# Minibinder replacements against a Notodromas monacha zinc binding protein

The target was the CXXC motif containing zinc binding protein from Notodromas monacha.

Target sequence: MMVKIGLQIKARLEYLSKLNIQDEAYLRVFKAKCTNCGEVTKHMDFTRFDKEALSGGRGHAMLHYKCKLCSRENHMSLLPLTLQPYYGIESENFKTIAEFDCHGLELVDFIPTKGWRVEVENSHKKFEDVDLAEREWMNYDDCAKVSVGVYELEHCFVKIPQHVVIVMSNRPICD

Starting binder: QNKDKEVDQGIFDFLKKHLLRARERKKDRPPSESKRKIFIEYVSKMEGAPEYQYLKKIMDEVMN

Co-folded model of the target and the binder:
Amino acid sequence: MMVKIGLQIKARLEYLSKLNIQDEAYLRVFKAKCTNCGEVTKHMDFTRFDKEALSGGRGHAMLHYKCKLCSRENHMSLLPLTLQPYYGIESENFKTIAEFDCHGLELVDFIPTKGWRVEVENSHKKFEDVDLAEREWMNYDDCAKVSVGVYELEHCFVKIPQHVVIVMSNRPICD
Amino acid sequence: QNKDKEVDQGIFDFLKKHLLRARERKKDRPPSESKRKIFIEYVSKMEGAPEYQYLKKIMDEVMN
């Protein structure tokens, strides 16, 4: 059974208007729990795992993981169209920045790594390939003469309810 | 006797804040390579300013 999981982040932004992941491939270090037996993995780099789909999968976007304890095959996929920036107006609030289709697993931890981009408030200045593994980053904008930074980076996972859109037809389904 | 370099107050404030914090946290959270590069870059921009030796000393403590 597929469950949609949202990765939310919260950070205090100093003089930044935007924080975003440069490429979906940088959202890759997770710890997962098998929902069949409760076995929790070590932190795993999901872009290194077998990219072969189970049946009829979508190439490298679908990762699979066989539980070491119960041998059940579990998998997840990042939904690229769900990637969202974290804007300066959202500072200190949780926001969903990516969603995953998870089959047989729960996501229990996330490590941000490199590949983040930030934009300076009221400026065209950007910093690329930002590394957030320490859950913080800082720099100085020479042109604007201001300190900039990302601080107190936290994450959480939320289940995204599957909205059932019931299209009520006034016509009977008998054709 | 040398001309005192006018200090960019923004760079000094940035460096003082983050170097002192990095020194305080050194035992538990030594600075990453990316932080080290930023410190080196901006401390070098302070060369010739009276505050340089103060910042350099803190940076040396942080780096080692």
């Amino acid at each position: 059974m597929m469950v949609k999981i949202g990765l939310q982040i919260k950070a205090r932004l100093e003089y930044l208007s935007k924080l975003n992941i440069q490429d979906e491939a940088y959202l890759r270090v997770f710890k997962a729990k098998c929902t069949n037996c409760g076995e929790v993995t070590k932190h795993m780099d999901f872009t290194r795992f077998d990219k072969e789909a189970l049946s009829g999968g979508r190439g490298h976007a679908m990762l699979h993981y066989k539980c070491k304890l119960c041998s059940r095959e579990n998998h997840m996929s990042l939904l690229p169209l769900t990637l969202q920036p974290y804007y300066g107006i959202e500072s200190e609030n949780f926001k969903t920045i990516a969603e995953f289709d998870c089959h047989g697993l729960e996501l229990v931890d996330f490590i941000p790594t490199k590949g983040w981009r930030v934009e300076v408030e009221n400026s065209h200045k950007k910093f690329e390939d930002v590394d957030l593994a320490e859950r913080e980053w800082m720099n100085y904008d020479d042109c604007a003469k201001v300190s900039v930074g990302v601080y107190e980076l936290e994450h959480c996972f939320v289940k995204i309810p599957q909205h059932v859109v019931i299209v009520m037809s006034n016509r009977p389904i008998c054709d | 006797q040398n001309k005192d370099k006018e200090v960019d107050q923004g760079i000094f404030d940035f460096l003082k804040k983050h170097l002192l914090r990095a020194r305080e946290r050194k035992k538990d959270r030594p600075p990453s390579e990316s932080k080290r590069k930023i410190f080196i870059e901006y401390v070098s921009k302070m060369e010739g300013a009276p505050e340089y030796q103060y910042l350099k000393k803190i940076m040396d403590e942080v780096m080692n």

All structures and binding effects described here were predicted by computation, and none was measured in an experiment.

## R25Y/R29L

Binder R25, in helix 1, formed a salt bridge with target E136, while binder loop residue R29 hydrogen-bonded to the backbone of target E134. In the R25Y/R29L mutant, predicted recognition of the target was poorer, and the starting design remained the incumbent. Neither new side chain held a steady contact. Removing two positive charges beside an acidic loop probably hurt, though their shares could not be separated.

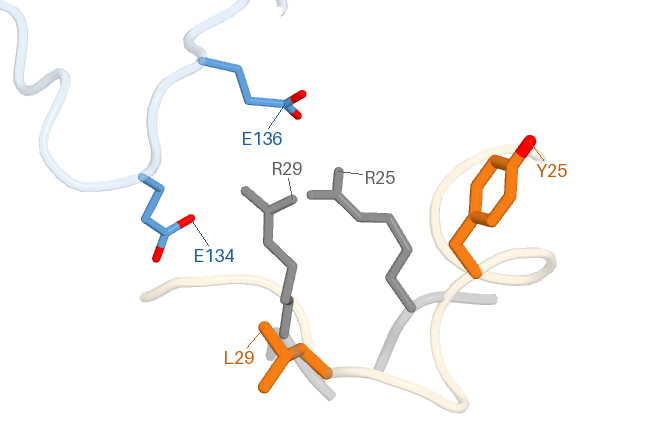
R25Y/R29L near target E134 and E136, with old side chains gray, new ones orange and target residues blue. Only one of the repeated predictions is pictured each time, with dashes for its possible hydrogen bonds; the description keeps to bonds found in a majority of the models.

## D8S/F14M

Binder loop residue D8 hydrogen-bonded to target Y140 and paired with target K145, and F14 in helix 1 lay against target M138, N139 and Y140. D8S/F14M was flagged for a large predicted affinity loss. The binder could no longer be placed reliably, leaving no contacts to interpret. Losing the charge, the aromatic ring or both could have been responsible.

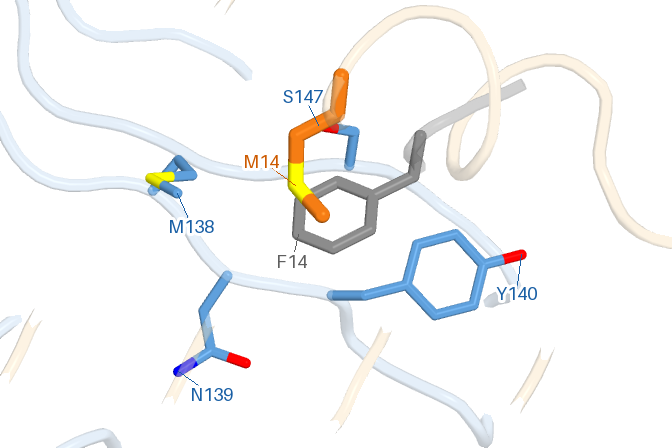
F14M beside target M138, N139, Y140 and S147.

## I11L/K17R

In binder helix 1, I11 rested on target Y140 and K17 formed a salt bridge with target E14. With I11L/K17R, modelled affinity rose, and this mutant became the incumbent. Both contacts survived, and L11 added a hydrogen bond from its backbone to target Y140. Other contacts shifted, with binder Y42 trading a hydrogen bond to target D142 for one to N139. The helix may have seated better, but neither replacement could be credited alone.

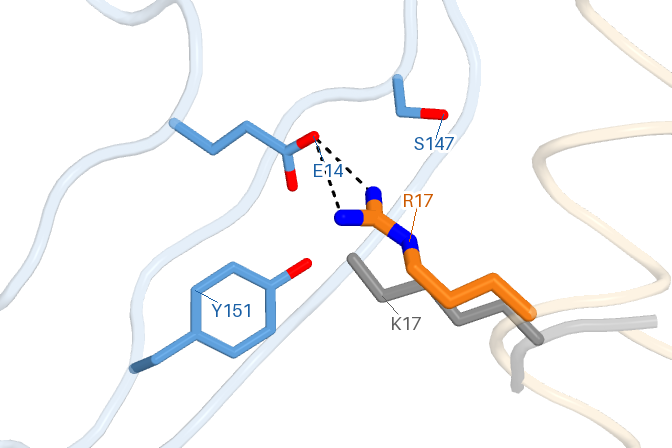
K17R with target E14, S147 and Y151.

## K35A/I38R

In binder helix 2, K35 formed salt bridges with target E134 and E136, and both K35 and I38 touched target M138. The predicted interaction with the K35A/I38R mutant was essentially unaffected, so the incumbent stayed. A35 only grazed M138, whereas R38 hydrogen-bonded to its backbone and leaned on target N139. These contacts may have offset the lost salt bridges, or neither position mattered much.

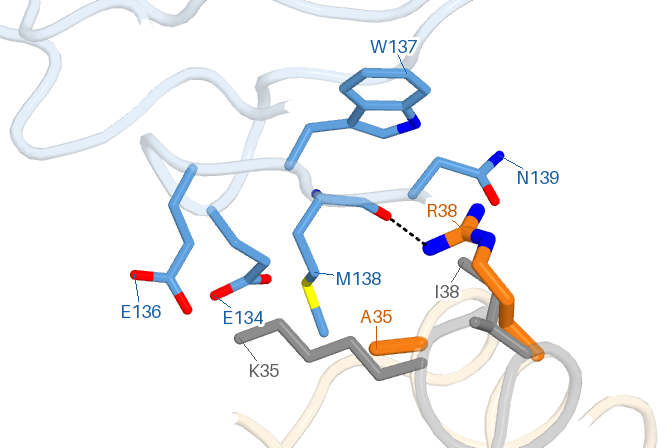
K35A/I38R with target E134, E136, W137, M138 and N139.

## V7G/R17K

Binder loop residue V7 had no lasting target contact, and R17 paired with target E14. The V7G/R17K mutant was predicted to recognize the target less well. K17 kept the salt bridge and G7 brushed target K145, but neighboring binder D8 lost its bonds to target Y140 and K145. Glycine may have loosened the loop, although the return to lysine could also have contributed.

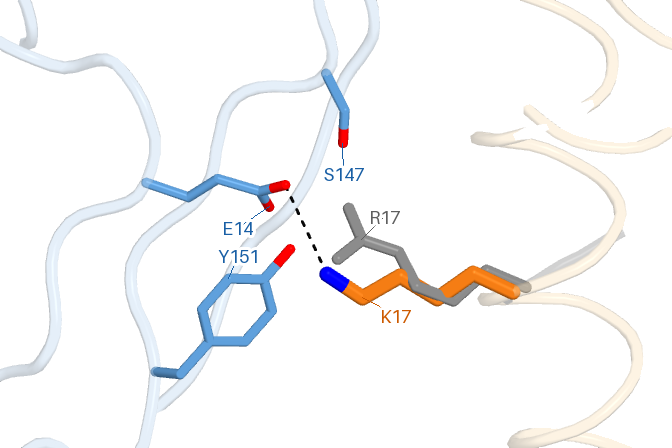
R17K beside target E14, S147 and Y151.

## D8N/H18F

Binder D8 engaged target Y140 and K145, while H18 in helix 1 sat against target M138 and Y151 and hydrogen-bonded to the latter. The flag on D8N/H18F was a steep drop in computed affinity. N8 made no stable contact, and F18 kept only M138. New contacts from binder R17 and R25 apparently could not make up for polar anchors lost at two separate sites.

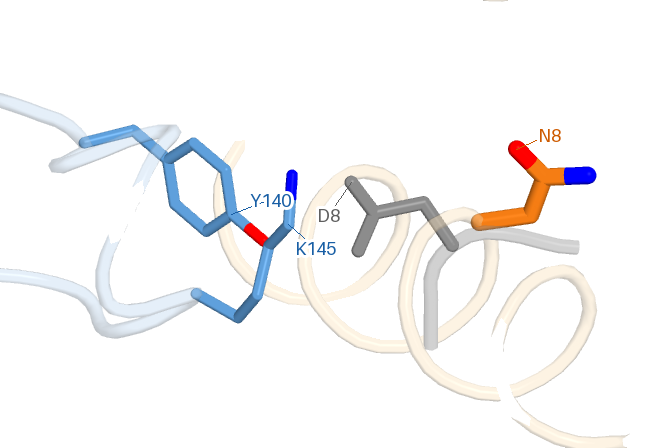
D8N with target Y140 and K145.

## R29K

In the incumbent, loop residue R29 only skimmed target E136. With R29K, predicted affinity stayed about where it was, and the replacement was not kept. K29 made similarly faint contact with target E134, consistent with a peripheral position that accepted either basic side chain.

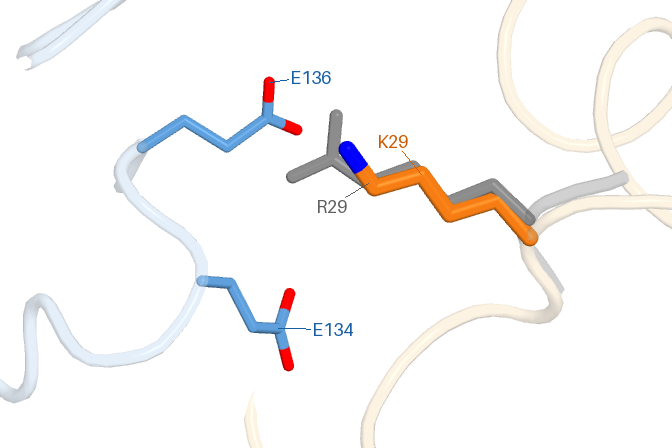
R29K near target E134 and E136.

## I38V/K45E

In binder helix 2, I38 lay against target M138 and K45 formed a salt bridge with target D142. The modelled interaction was little changed by I38V/K45E, and the incumbent stood. V38 still reached M138, while E45 put a negative charge near D142. Tolerance of this reversal suggested that the salt bridge contributed little.

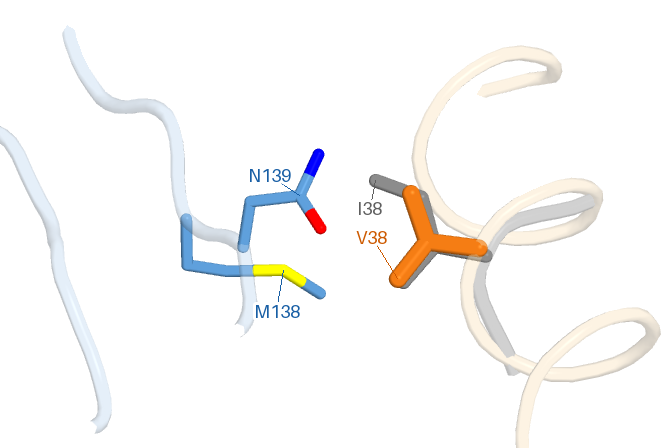
I38V with target M138 and N139.

## L11Y

Binder L11 met target Y140 through side-chain packing and a backbone hydrogen bond. In the L11Y mutant, computed recognition was poorer. Y11 preserved both interactions, while binder Y42 gained contact with target N139 and binder K45 lost its salt bridge. These changes did not clearly explain the result, though tyrosine may have been too bulky here.

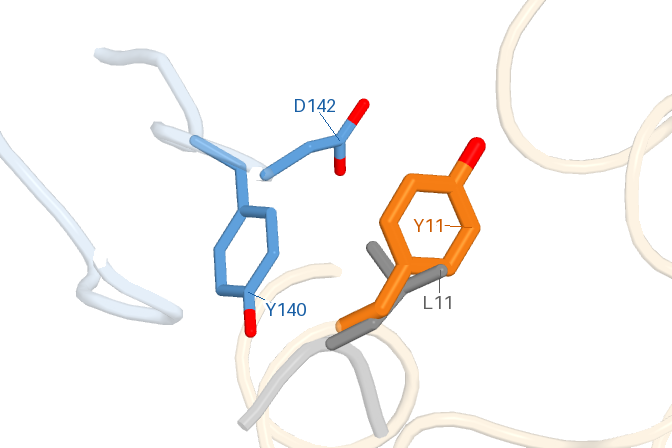
L11Y beside target Y140 and D142.

## F14V

The ring of binder F14 covered target M138, N139, Y140 and S147 in the incumbent. F14V drew a flag for a major loss of predicted affinity. No dependable binding arrangement emerged. Valine is hydrophobic but was probably too short to span these strand residues, and its branching also suits a helix less well.

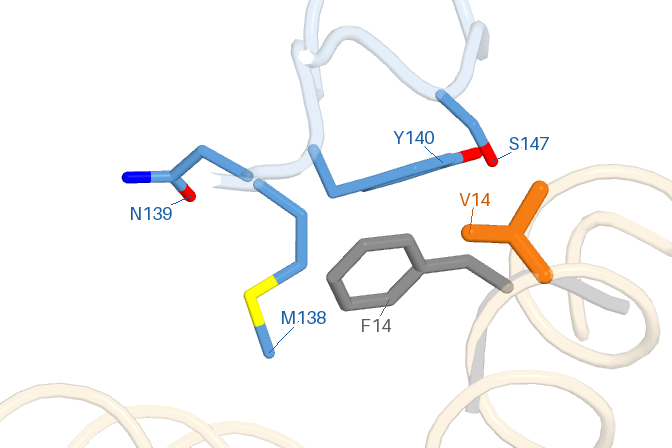
F14V, laid onto the earlier design's pose, with target M138, N139, Y140 and S147.

## R17G

Binder R17 reached from helix 1 to pair with target E14. With R17G, expected affinity fell. G17 had no steady contact with the target. The missing salt bridge was a likely cause, perhaps compounded by glycine's tendency to destabilize helices.

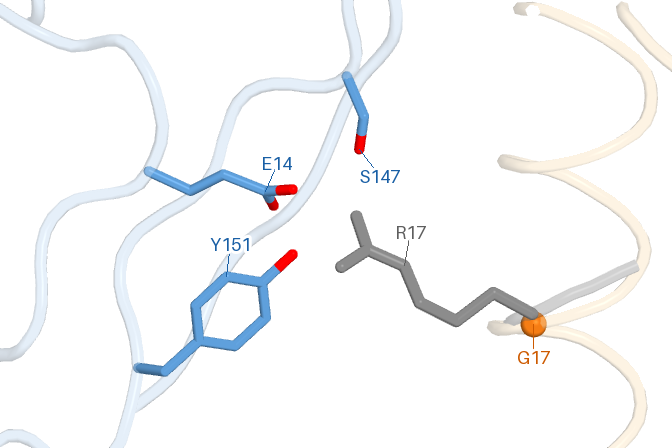
R17G near target E14, S147 and Y151.

## D8F

Binder D8 bonded to target Y140 and K145, though it also sat near the like charge of target D142. The predicted interaction suffered in the D8F mutant. F8 found no lasting partner, and binder Y42 lost its hydrogen bond to target N139. Any relief of charge repulsion seemed to be outweighed by the loss of aspartate's polar contacts.

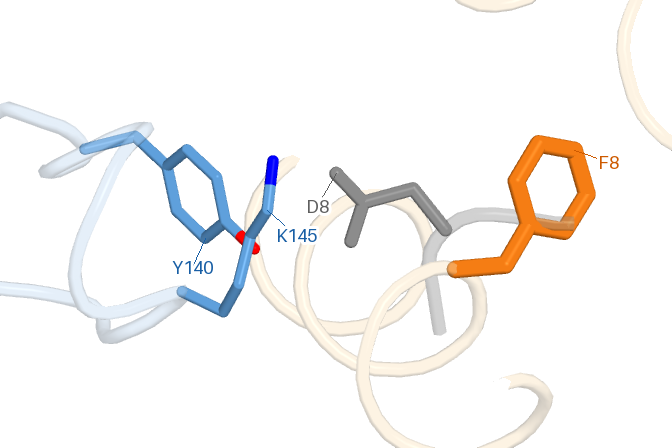
D8F with target Y140 and K145.

## F14Y/R17Y

Binder F14 lay across target M138, N139, Y140 and S147, and R17, a helical turn away, paired with target E14. Modelled recognition was far poorer in the F14Y/R17Y mutant, whose position on the target became uncertain. The added hydroxyl at binder position 14 may have fitted badly, but the simultaneous loss of arginine's charge left the cause unresolved.

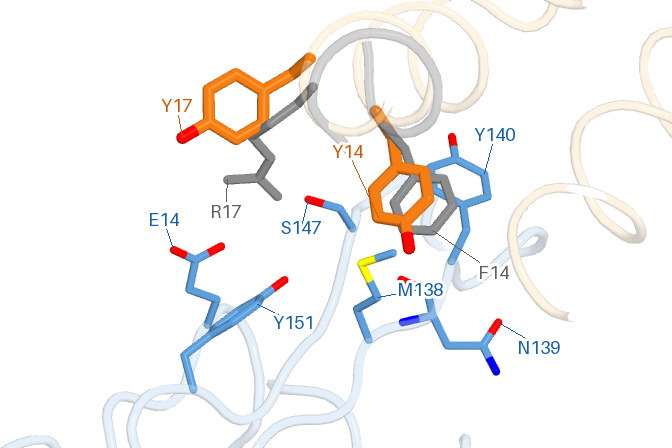
F14Y/R17Y with target E14, M138, N139, Y140, S147 and Y151.

## F14Q

Binder F14 offered a flat, nonpolar face to the target strands around M138 and Y140. F14Q was flagged for a severe fall in predicted affinity. The complex could not be modelled with confidence. A flexible, polar amide was presumably a poor substitute for the ring's broad packing surface.

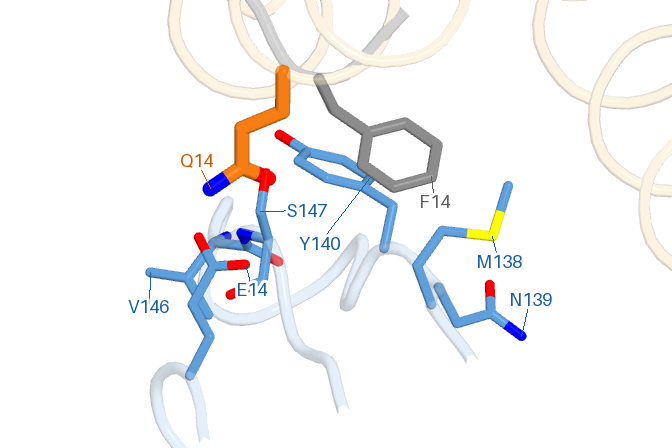
F14Q, laid onto the earlier design's pose, with target E14, M138, N139, Y140, V146 and S147.

## F14E

This replacement put a carboxylate where binder F14 had touched target M138, N139, Y140 and S147. With F14E, computed affinity fell sharply, and no trustworthy placement was found. Beyond removing the ring, glutamate probably carried a cost for burying charge, and the target's own E14 nearby may have repelled it.

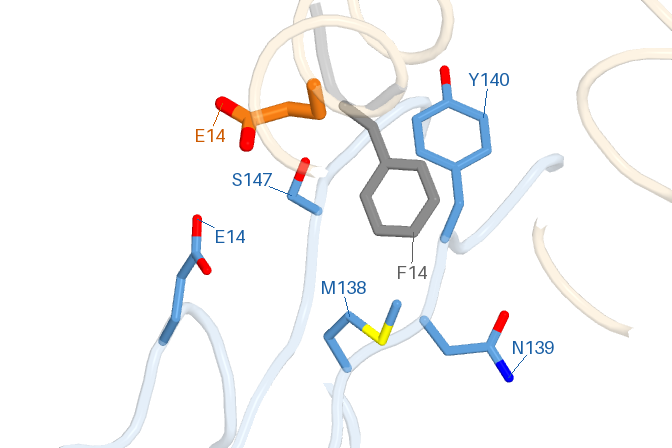
Binder F14E, laid onto the earlier design's pose, with target E14, M138, N139, Y140 and S147.

## H18N

Binder H18 contacted target M138 and both touched and hydrogen-bonded to target Y151. The modelled interaction suffered greatly with H18N. N18 stayed against M138 but lost Y151 altogether. Asparagine can form hydrogen bonds, so polarity alone seemed insufficient without histidine's reach and ring shape.

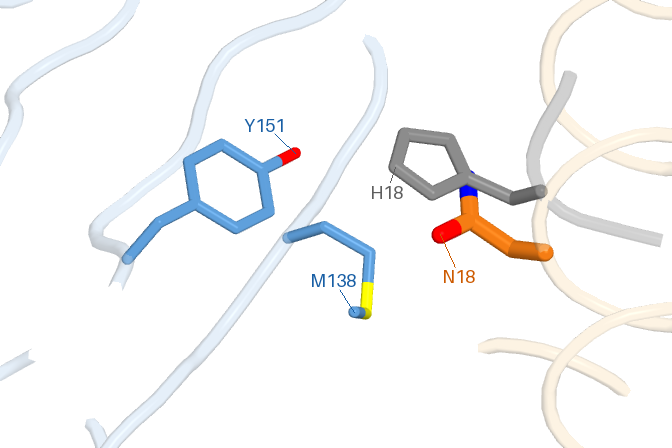
H18N beside target M138 and Y151.

## Y42H

Binder Y42, in helix 2, rested on target Y140 and hydrogen-bonded to its backbone and to target N139. In the Y42H mutant, predicted recognition was better, and it became the incumbent. H42 kept the N139 bond and the Y140 packing but gave up the backbone bond. Binder S32 regained a backbone hydrogen bond to target E134, while binder D8 lost its salt bridge to target K145. A smaller ring may have let the binder settle more comfortably, though the contacts alone did not explain the gain.

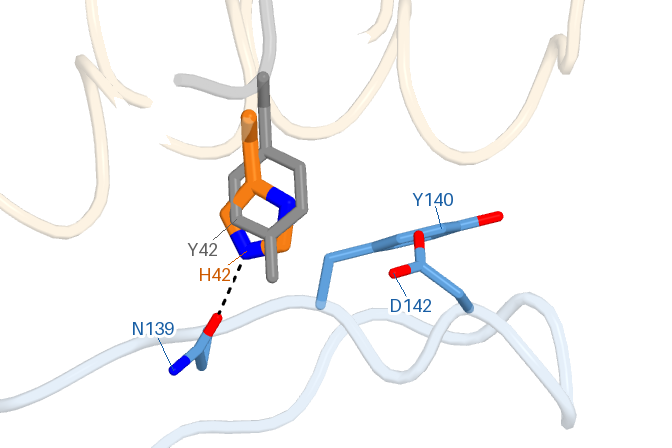
Y42H with target N139, Y140 and D142.

## H18F

In the new incumbent, binder H18 still touched target M138 and Y151 and hydrogen-bonded to Y151. H18F was flagged for a predicted affinity loss and was not kept. F18 retained only M138, and binder F14 lost touch with target S147. Binder D8 and R25 gained salt bridges, but these apparently did not compensate for a ring unable to make histidine's hydrogen bond.

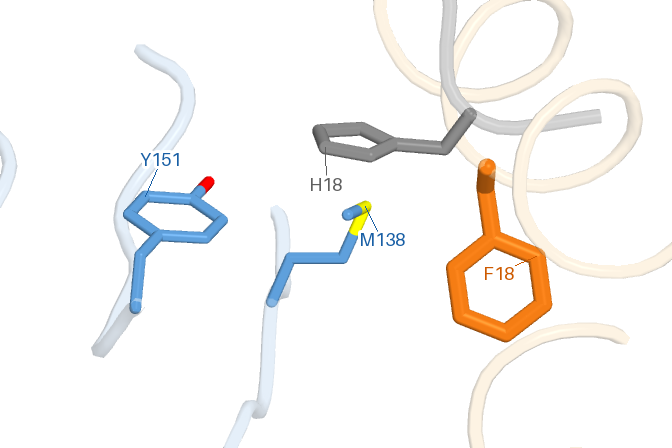
H18F beside target M138 and Y151.

## I11L/K17R/Y42H

The best design overall carried I11L/K17R/Y42H. Its predicted binding was far better than that of the starting design, and its interface was modelled with confidence.

Final binder: QNKDKEVDQGLFDFLKRHLLRARERKKDRPPSESKRKIFIEHVSKMEGAPEYQYLKKIMDEVMN

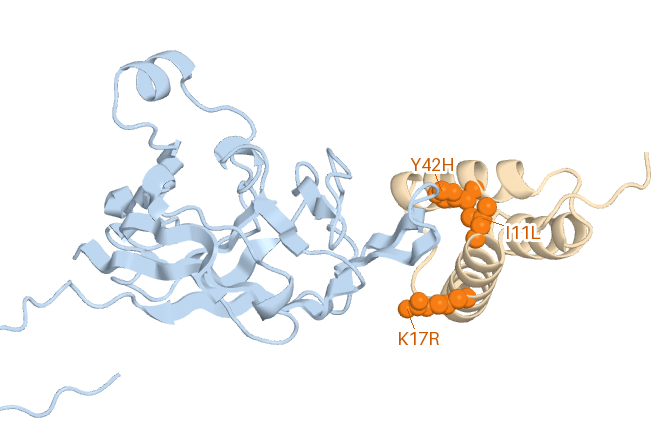
The whole final complex, with the target pale blue, the binder pale orange and the side chains of I11L/K17R/Y42H as orange spheres.

## What the target wanted from a binder

The predictions favored a helix laid across the target strands bearing M138, N139, Y140, S147 and Y151. Phenylalanine at binder position 14 appeared central, since valine, glutamine and glutamate each caused a large predicted loss. Methionine and tyrosine also fared badly there, but were tried only alongside other replacements. At binder position 18, histidine was preferred to asparagine and phenylalanine, probably because it supplied both a ring and a hydrogen bond to target Y151.

Around that core, the predictions favored binder D8, L11 and H42 against target Y140, and binder R17 opposite target E14. The preference for L11 and R17 over the starting residues was established only as a pair, whereas H42 improved on tyrosine by itself. For D8, the hydrogen bond to target Y140 looked more important than the salt bridge to K145, which the best design lacked. Binder R21, R25 and K35 supplied positive charge to the target's acidic E134 and E136, although none was tested alone. Binder positions 29, 35, 38 and 45 tolerated certain replacements without predicted benefit.

The predictions argued against small or polar side chains at binder position 14, losing the bond to target Y151, large aromatics at binder positions 8 and 11, glycine at position 17, and removing the positive charges at positions 25 and 29 together.